Interviewer: The surface this nanobody covers belongs to a MoaF-like domain-containing protein from Bacteroidota. The target reads: MKKVIFIIMILTTIISCKNQNESKDELTEMEKGRPKETVSLSGKSFEYNYGDYVYEVNFKSETTLHWKCVKGNEKGREADETYSKQKLNNYTLFISWVEEDGLGVSQVINLKNNTVNTFLKIGKEIIPIAGTIHELQKLDE

The starting nanobody, numbered sequentially along its chain, reads: EVQLVESGGGLVQAGESLRLSCAASGSTDNFLLMGWYRQPPGKQREGVAAINFLDQTKYAESVKGRFAISKANAKNTVYLQMNSLRPEDTAVYYCKVWHYNDDYWGQGTQVTVSS

Predicted complex (target, then binder):
Amino acid sequence: MKKVIFIIMILTTIISCKNQNESKDELTEMEKGRPKETVSLSGKSFEYNYGDYVYEVNFKSETTLHWKCVKGNEKGREADETYSKQKLNNYTLFISWVEEDGLGVSQVINLKNNTVNTFLKIGKEIIPIAGTIHELQKLDE
Amino acid sequence: EVQLVESGGGLVQAGESLRLSCAASGSTDNFLLMGWYRQPPGKQREGVAAINFLDQTKYAESVKGRFAISKANAKNTVYLQMNSLRPEDTAVYYCKVWHYNDDYWGQGTQVTVSS
Repeated sequence: MKKVIFIIMILTTIISCKNQNESKDELTEMEKGRPKETVSLSGKSFEYNYGDYVYEVNFKSETTLHWKCVKGNEKGREADETYSKQKLNNYTLFISWVEEDGLGVSQVINLKNNTVNTFLKIGKEIIPIAGTIHELQKLDE
Repeated sequence: EVQLVESGGGLVQAGESLRLSCAASGSTDNFLLMGWYRQPPGKQREGVAAINFLDQTKYAESVKGRFAISKANAKNTVYLQMNSLRPEDTAVYYCKVWHYNDDYWGQGTQVTVSS
């Protein structure tokens, strides 16, 4: 397969400062035992709702995903992507990929607050978009 | 290759309107970013308006409220509606698209606004 793997690391960290009380409870839980397994997207599908644009994203593996636009002016477009991931904490992931047409995508996903914050890169332009994320039916495959 | 053809330029009096069109050929994909630039006589080329694939728009401060950018994805065409034209808007207007990591430019269309 022809591929140019661009790893774009856009560090927009959404610090979970707004959930300090929950952080206390989580720390107590961790002191009593080992942390649960690392958050994994593999085998799961999500709805990304940016308002005027909605996407369904299926994380096929630890490095591949499939997206489909289900609302907006690119409705019906879809593609497979190779993505990179950094775990920021047990419920926050920073993921990034570059699409075949050169669109760069970097996003922070907070699975506790159900938010997604994305930077889109188009050449020298960086476009912030934000929305909600909800897990769809779990796929055990 | 992507080719861009501008149309709609001409000579108008101050206060009148013009609508520029830029038709793209050579690709069936939607463009991620499209825009209009202009080069006034004796000056450097400057950005006028841009629209991205999410329909978000940006405008130069000098044209806000007077110019409107839009697109028709099915025709791969970007438009610039220019209202309340001023002599200072006199320039060669260029459309530009960004496509697959490259910039493509039209040939330019002359807009002349007389007093």

What does that surface offer?

Designer: Target strands present hydrophobic Leu103, Leu120, Ile122 and Ile127, with acidic Glu74, Asp101 and Glu125 around them. All structures here are modelled, so every effect on binding is a prediction, not a measurement. Each design is compared with the template, the best sequence so far.

Interviewer: Give me a call on Q56W with W98S: keep, cut or indifferent?

Designer: Cut; predicted binding worsens sharply. In CDR2, Trp56 gains packing against target Ile127, Pro128 and Ile129. In CDR3, Ser98 loses the tryptophan's hold on target Gly102, Ile122 and Gly123. Losing that broad ring probably outweighs the gain.

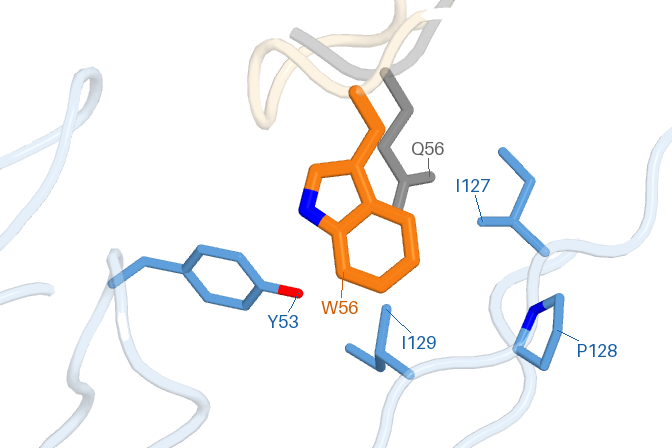
Q56W beside target Ile127, Pro128 and Ile129, with the old side chain gray, the new one orange and target residues blue. These views use one predicted model apiece and draw its polar contacts as dashes; the description keeps to bonds found in a majority of the models.

Interviewer: Is the binder improved by F53N, Q56Y and Y100K?

Designer: It appears not; modelled binding is far worse, with no reliable placement. The template's Phe53 lies against target Leu103, Leu120 and Ile122, a greasy patch that polar asparagine may suit poorly, though the other replacements could contribute.

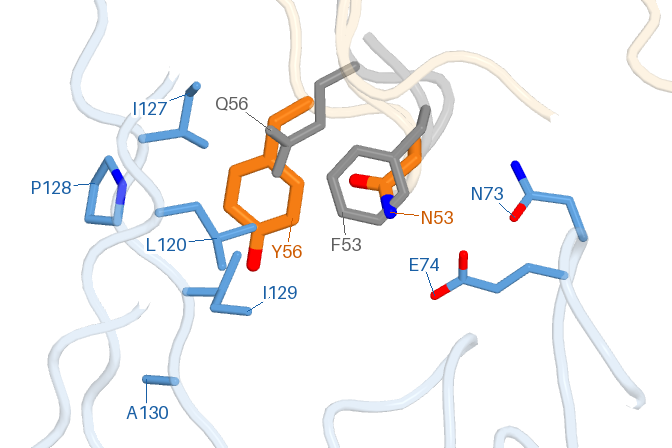
F53N and Q56Y with target Asn73, Glu74, Leu120 and Ile127.

Interviewer: Predict how L32F with Y100L affects complex formation.

Designer: It is predicted to be strongly disfavoured, and the pose becomes uncertain. Binder Leu32, in CDR1, nestles against target Asp101, Leu103 and Ile122, where phenylalanine may be too bulky. The binder also gives up the Tyr100 ring that rests on target Glu100 and Asp101.

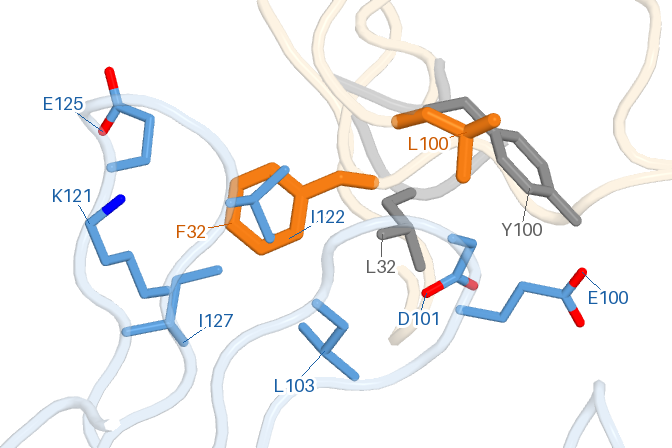
L32F and Y100L overlaid on the template's pose, near target Glu100, Asp101, Leu103 and Ile122.

Interviewer: Keep or cut L32S with N101Y?

Designer: Cut; expected binding falls steeply, with no dependable arrangement. Binder Asn101 only grazes the target, so I suspect the loss of Leu32's hydrophobic packing. Leucine's size and greasiness may both matter, although neither replacement there comes alone.

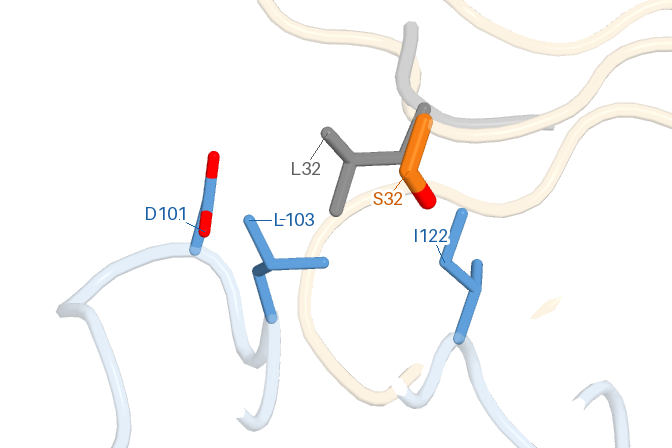
L32S overlaid on the template's pose, near target Asp101, Leu103 and Ile122.

Interviewer: Do N52F and Q56V improve the binder?

Designer: It appears so; predicted binding improves, and this becomes the template. Asn52 meets only target Ile127, whereas Phe52 spans Ile122, Glu125 and Ile127. Val56 settles onto Ile127, which the glutamine merely brushes. Together they plausibly bury more of the exposed isoleucines.

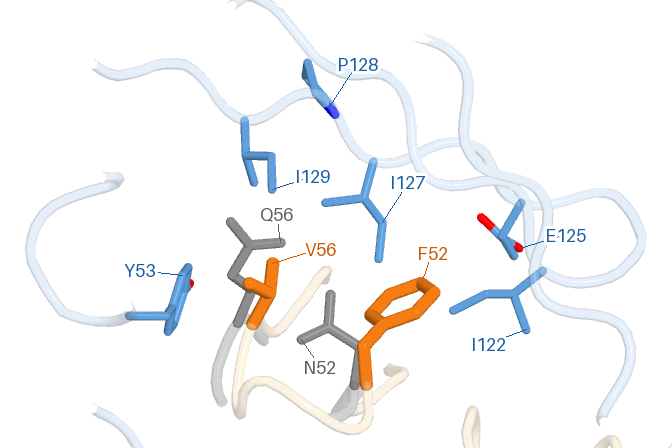
N52F and Q56V against target Ile122, Glu125 and Ile127.

Interviewer: What do W98F and N101G do to complex formation?

Designer: They are predicted to leave it essentially unaffected, so the template stays. Phe98 loses target Gly102 but still covers Ile122 and Gly123, suggesting that a smaller ring suffices. Binder position 101 makes only glancing contact either way.

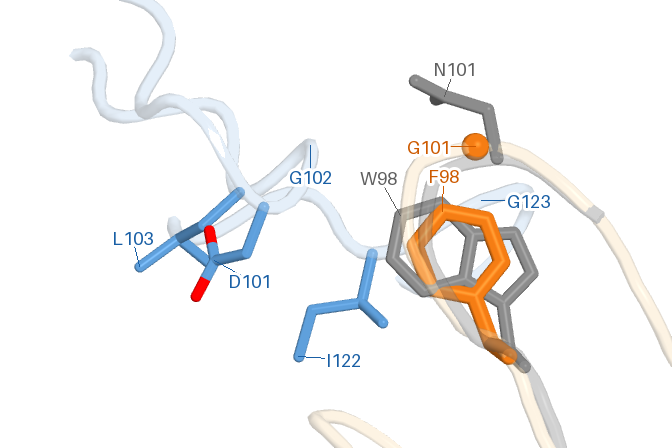
W98F and N101G near target Asp101, Gly102, Ile122 and Gly123.

Interviewer: Your call on F52Y, F53L and L54I?

Designer: Cut; computed binding is much worse. These neighbours in CDR2 all pack against the target in the template, with Leu54 on target Tyr53. An added hydroxyl, a lost ring or a shifted branch could each disturb the fit, and without a trustworthy pose I can't separate them.

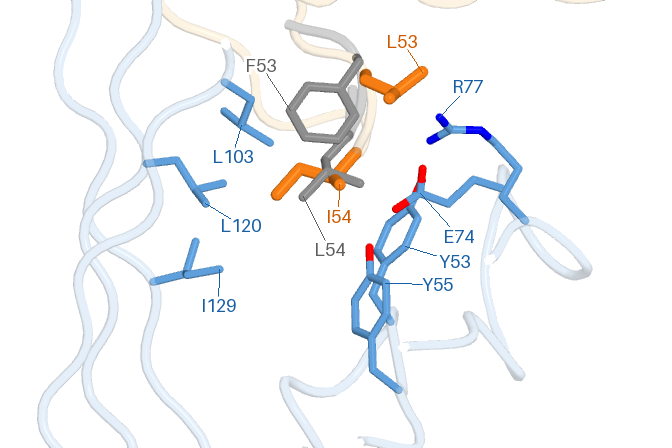
F53L and L54I among target Tyr53, Tyr55, Leu103 and Leu120.

Interviewer: Is it improved by F52W, F53I and D55F?

Designer: It appears not; predicted binding worsens greatly, and the placement is unresolved. Phenylalanine cannot make the side-chain hydrogen bond that binder Asp55 offers target Asn73. Reshaping both packed rings at the same time may compound that loss.

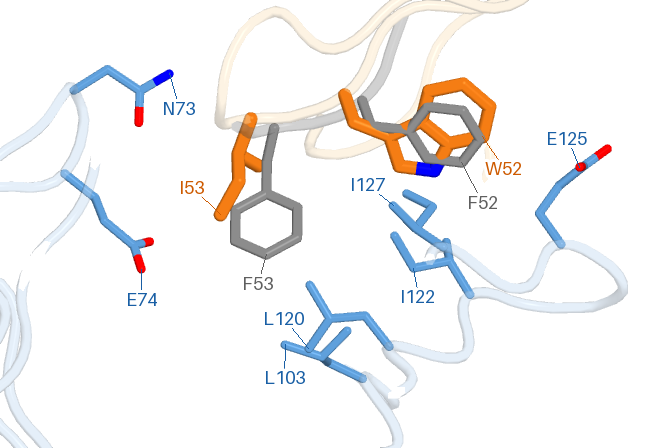
F53I and F52W overlaid on the template's pose, near target Leu103, Leu120, Ile122 and Ile127.

Interviewer: Predict the outcome of L33V with L54Y.

Designer: Complex formation is predicted to be heavily disfavoured, with no convincing pose. Valine might fall short of target Ile122, which binder Leu33 touches, while tyrosine might crowd target Tyr53, where binder Leu54 sits.

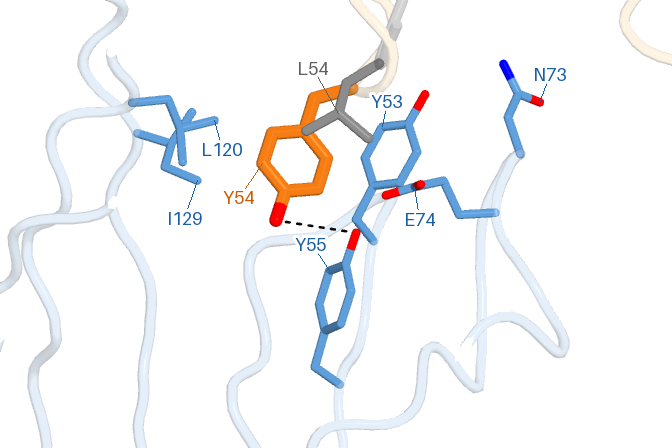
L54Y near target Tyr53, Tyr55 and Ile129.

Interviewer: N30R, Y100Q and N101E: keep, cut or indifferent?

Designer: Keep all three as the new template; modelled binding improves. In CDR1, Asn30 has no lasting contact, but Arg30 forms salt bridges with target Glu74, Glu99 and Asp101. It also lies against target Arg77, a like charge that the surrounding acids probably offset. Binder Asp29 now pairs with Arg77, though it approaches acidic Asp101 too.

In CDR3, Gln100 keeps target Asp101 but loses Glu100, and Glu101 rests on target Gly102. The charge network is the likeliest source of the gain, but it isn't isolated.

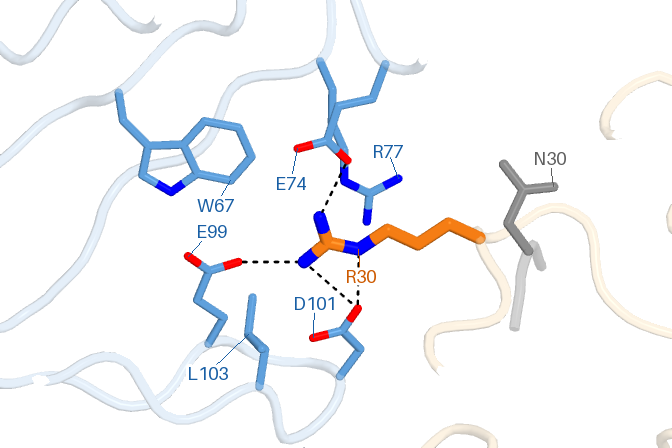
N30R among target Glu74, Arg77, Glu99 and Asp101.

Interviewer: Does the binder benefit from L54N with W98P?

Designer: It appears not; expected binding is far worse. Asn54 still touches target Tyr53, but Pro98 makes no stable contact, and binder Gln100 and Glu101 lose their packing too. Proline removes the ring covering Ile122 and may also bend CDR3 away.

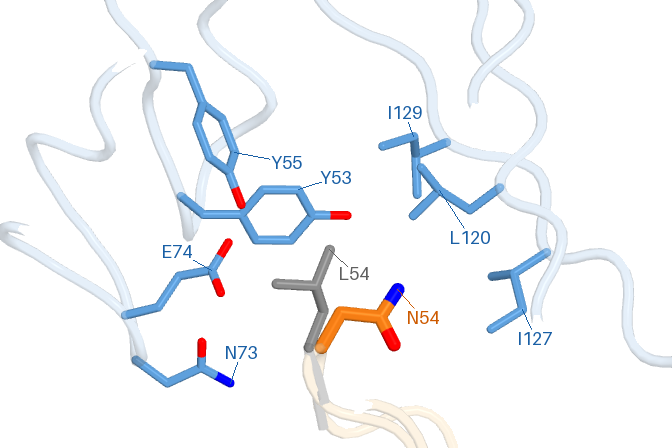
L54N near target Tyr53, Tyr55 and Ile129.

Interviewer: How does complex formation respond to F52W with K58F?

Designer: It is predicted to be disfavoured. Trp52 reaches further than phenylalanine, adding target Leu120, Lys121 and Ile126. Phe58 lies on target Ile127 but gives up the lysine's salt bridge to Glu125. The extra packing seemingly fails to repay that lost charge pair, or the larger ring strains the fit.

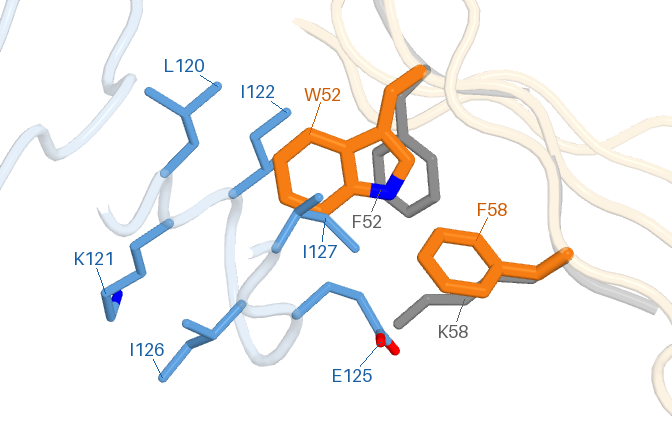
F52W and K58F beside target Ile122, Glu125, Ile126 and Ile127.

Interviewer: What's your call on F53L, T57I and W98Y?

Designer: Keep; predicted binding improves, making this the template. Leu53 retains only target Leu103 from the phenylalanine's contacts, and binder Leu33 loosens from Ile122. However, binder Leu54 adds target Tyr50 and Tyr55, and binder Asp55 now hydrogen-bonds to target Tyr53. Tyr98 still covers Ile122 and Gly123, while position 57 has no regular contact before or after.

Perhaps the smaller leucine lets CDR2 settle against the tyrosines. F53L also appears in the much poorer design with F52Y and L54I, so its context evidently matters.

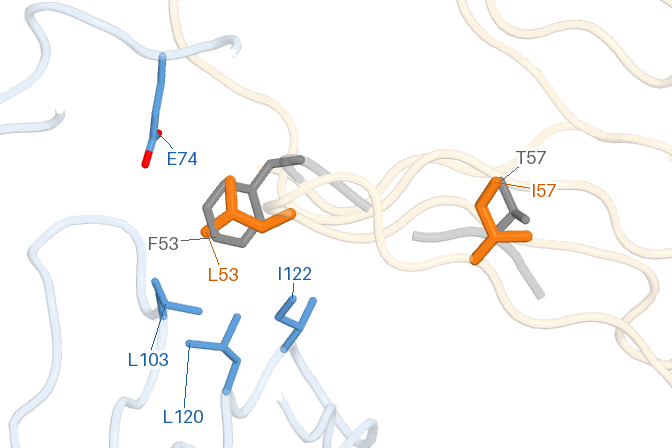
F53L and T57I with target Glu74, Leu103, Leu120 and Ile122.

Interviewer: Is the binder improved by R30Y, L54R and E101T?

Designer: It appears not; computed binding drops sharply. Tyr30 hydrogen-bonds to target Arg77 and Asp101 but cannot make salt bridges. Arg54 keeps the target tyrosines and adds a hydrogen bond to Tyr55, while Thr101 only skims the surface. Neutral hydrogen bonds seem a poor substitute for the charge at binder position 30.

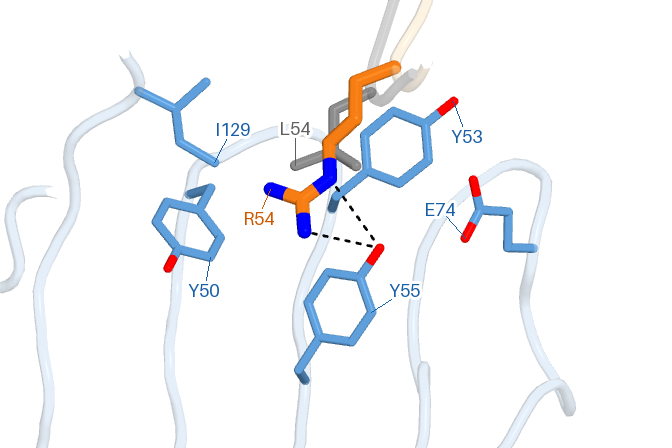
L54R against target Tyr50, Tyr53 and Tyr55.

Interviewer: Predict the effect of R30S, K58Q and E101G.

Designer: Complex formation is predicted to be strongly disfavoured. Ser30 cannot reach the acidic cluster, Gln58 loses the salt bridge to target Glu125, and binder Asp29 parts from target Arg77. Gly101 gains a backbone hydrogen bond with target Asp101, apparently too little to cover those losses.

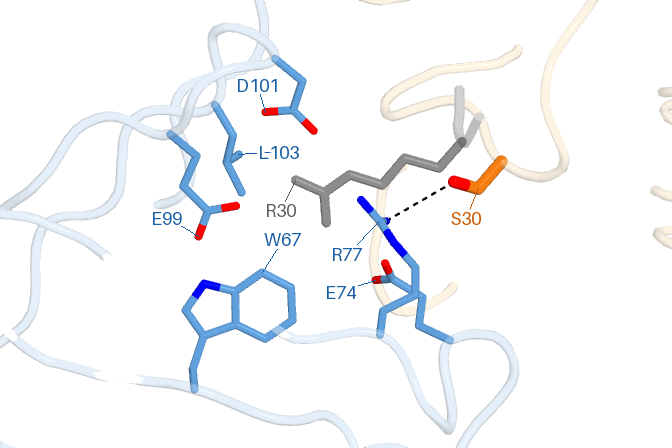
R30S near target Glu74, Arg77, Glu99 and Asp101.

Interviewer: Keep or cut R30A, L33M and Y98H?

Designer: Cut; predicted binding worsens. Ala30 loses the arginine's contacts, and binder Asp29 again loses target Arg77. Met33, like the leucine, hardly meets the target. His98 stays on target Ile122 and hydrogen-bonds to the Gly123 backbone. That bond, or the retained Lys58, may help explain why this decline is milder than the previous one.

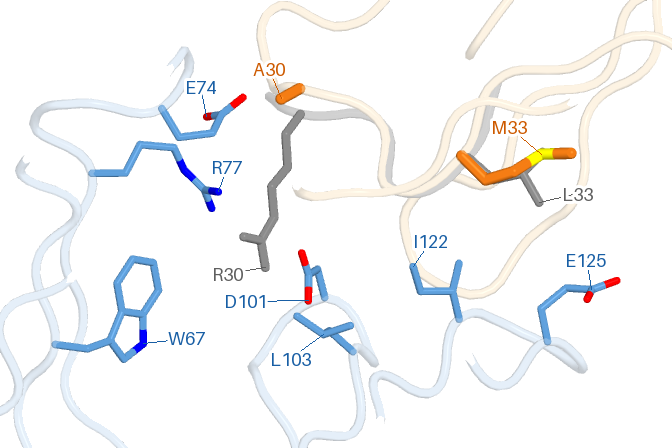
R30A and L33M with target Glu74, Arg77, Asp101 and Ile122.

Interviewer: Which design is best overall?

Designer: The one carrying N30R, N52F, F53L, Q56V, T57I, W98Y, Y100Q and N101E. It is predicted to bind far better than the start, with a confidently modelled interface. It reads: EVQLVESGGGLVQAGESLRLSCAASGSTDRFLLMGWYRQPPGKQREGVAAIFLLDVIKYAESVKGRFAISKANAKNTVYLQMNSLRPEDTAVYYCKVYHQEDDYWGQGTQVTVSS

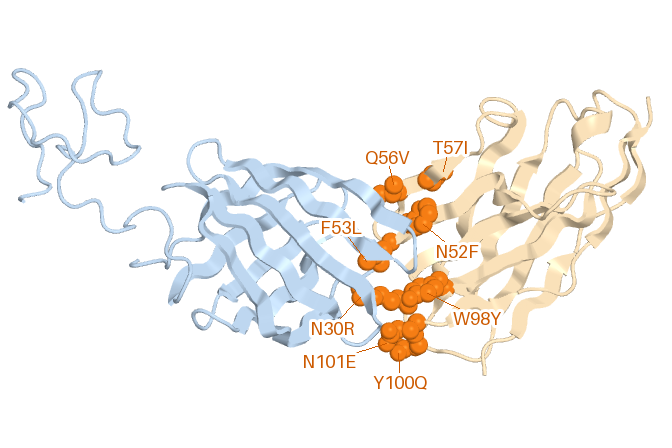
The final complex, with the target pale blue, the binder pale orange and side chains differing from the start as orange spheres.

Interviewer: So what does this target want from a binder?

Designer: The predictions favour a hydrophobic centre flanked by matched charges. Binder Leu32 and Leu53 cover target Leu103, Phe52 and Val56 cover Ile127, and Leu54 meets the target's tyrosines, with Asp55 hydrogen-bonding alongside. Binder position 98 does best with an aromatic ring over Ile122 and Gly123. At the edges, binder Arg30 faces Glu74, Glu99 and Asp101, Asp29 pairs with Arg77, and Lys58 pairs with Glu125. Binder position 101 seems more tolerant.

The predictions argue against neutralising binder positions 30 or 58, putting serine or proline at 98, replacing leucine at 32 or 54, or enlarging Phe52. Because the replacements come in groups, each of these preferences remains an inference.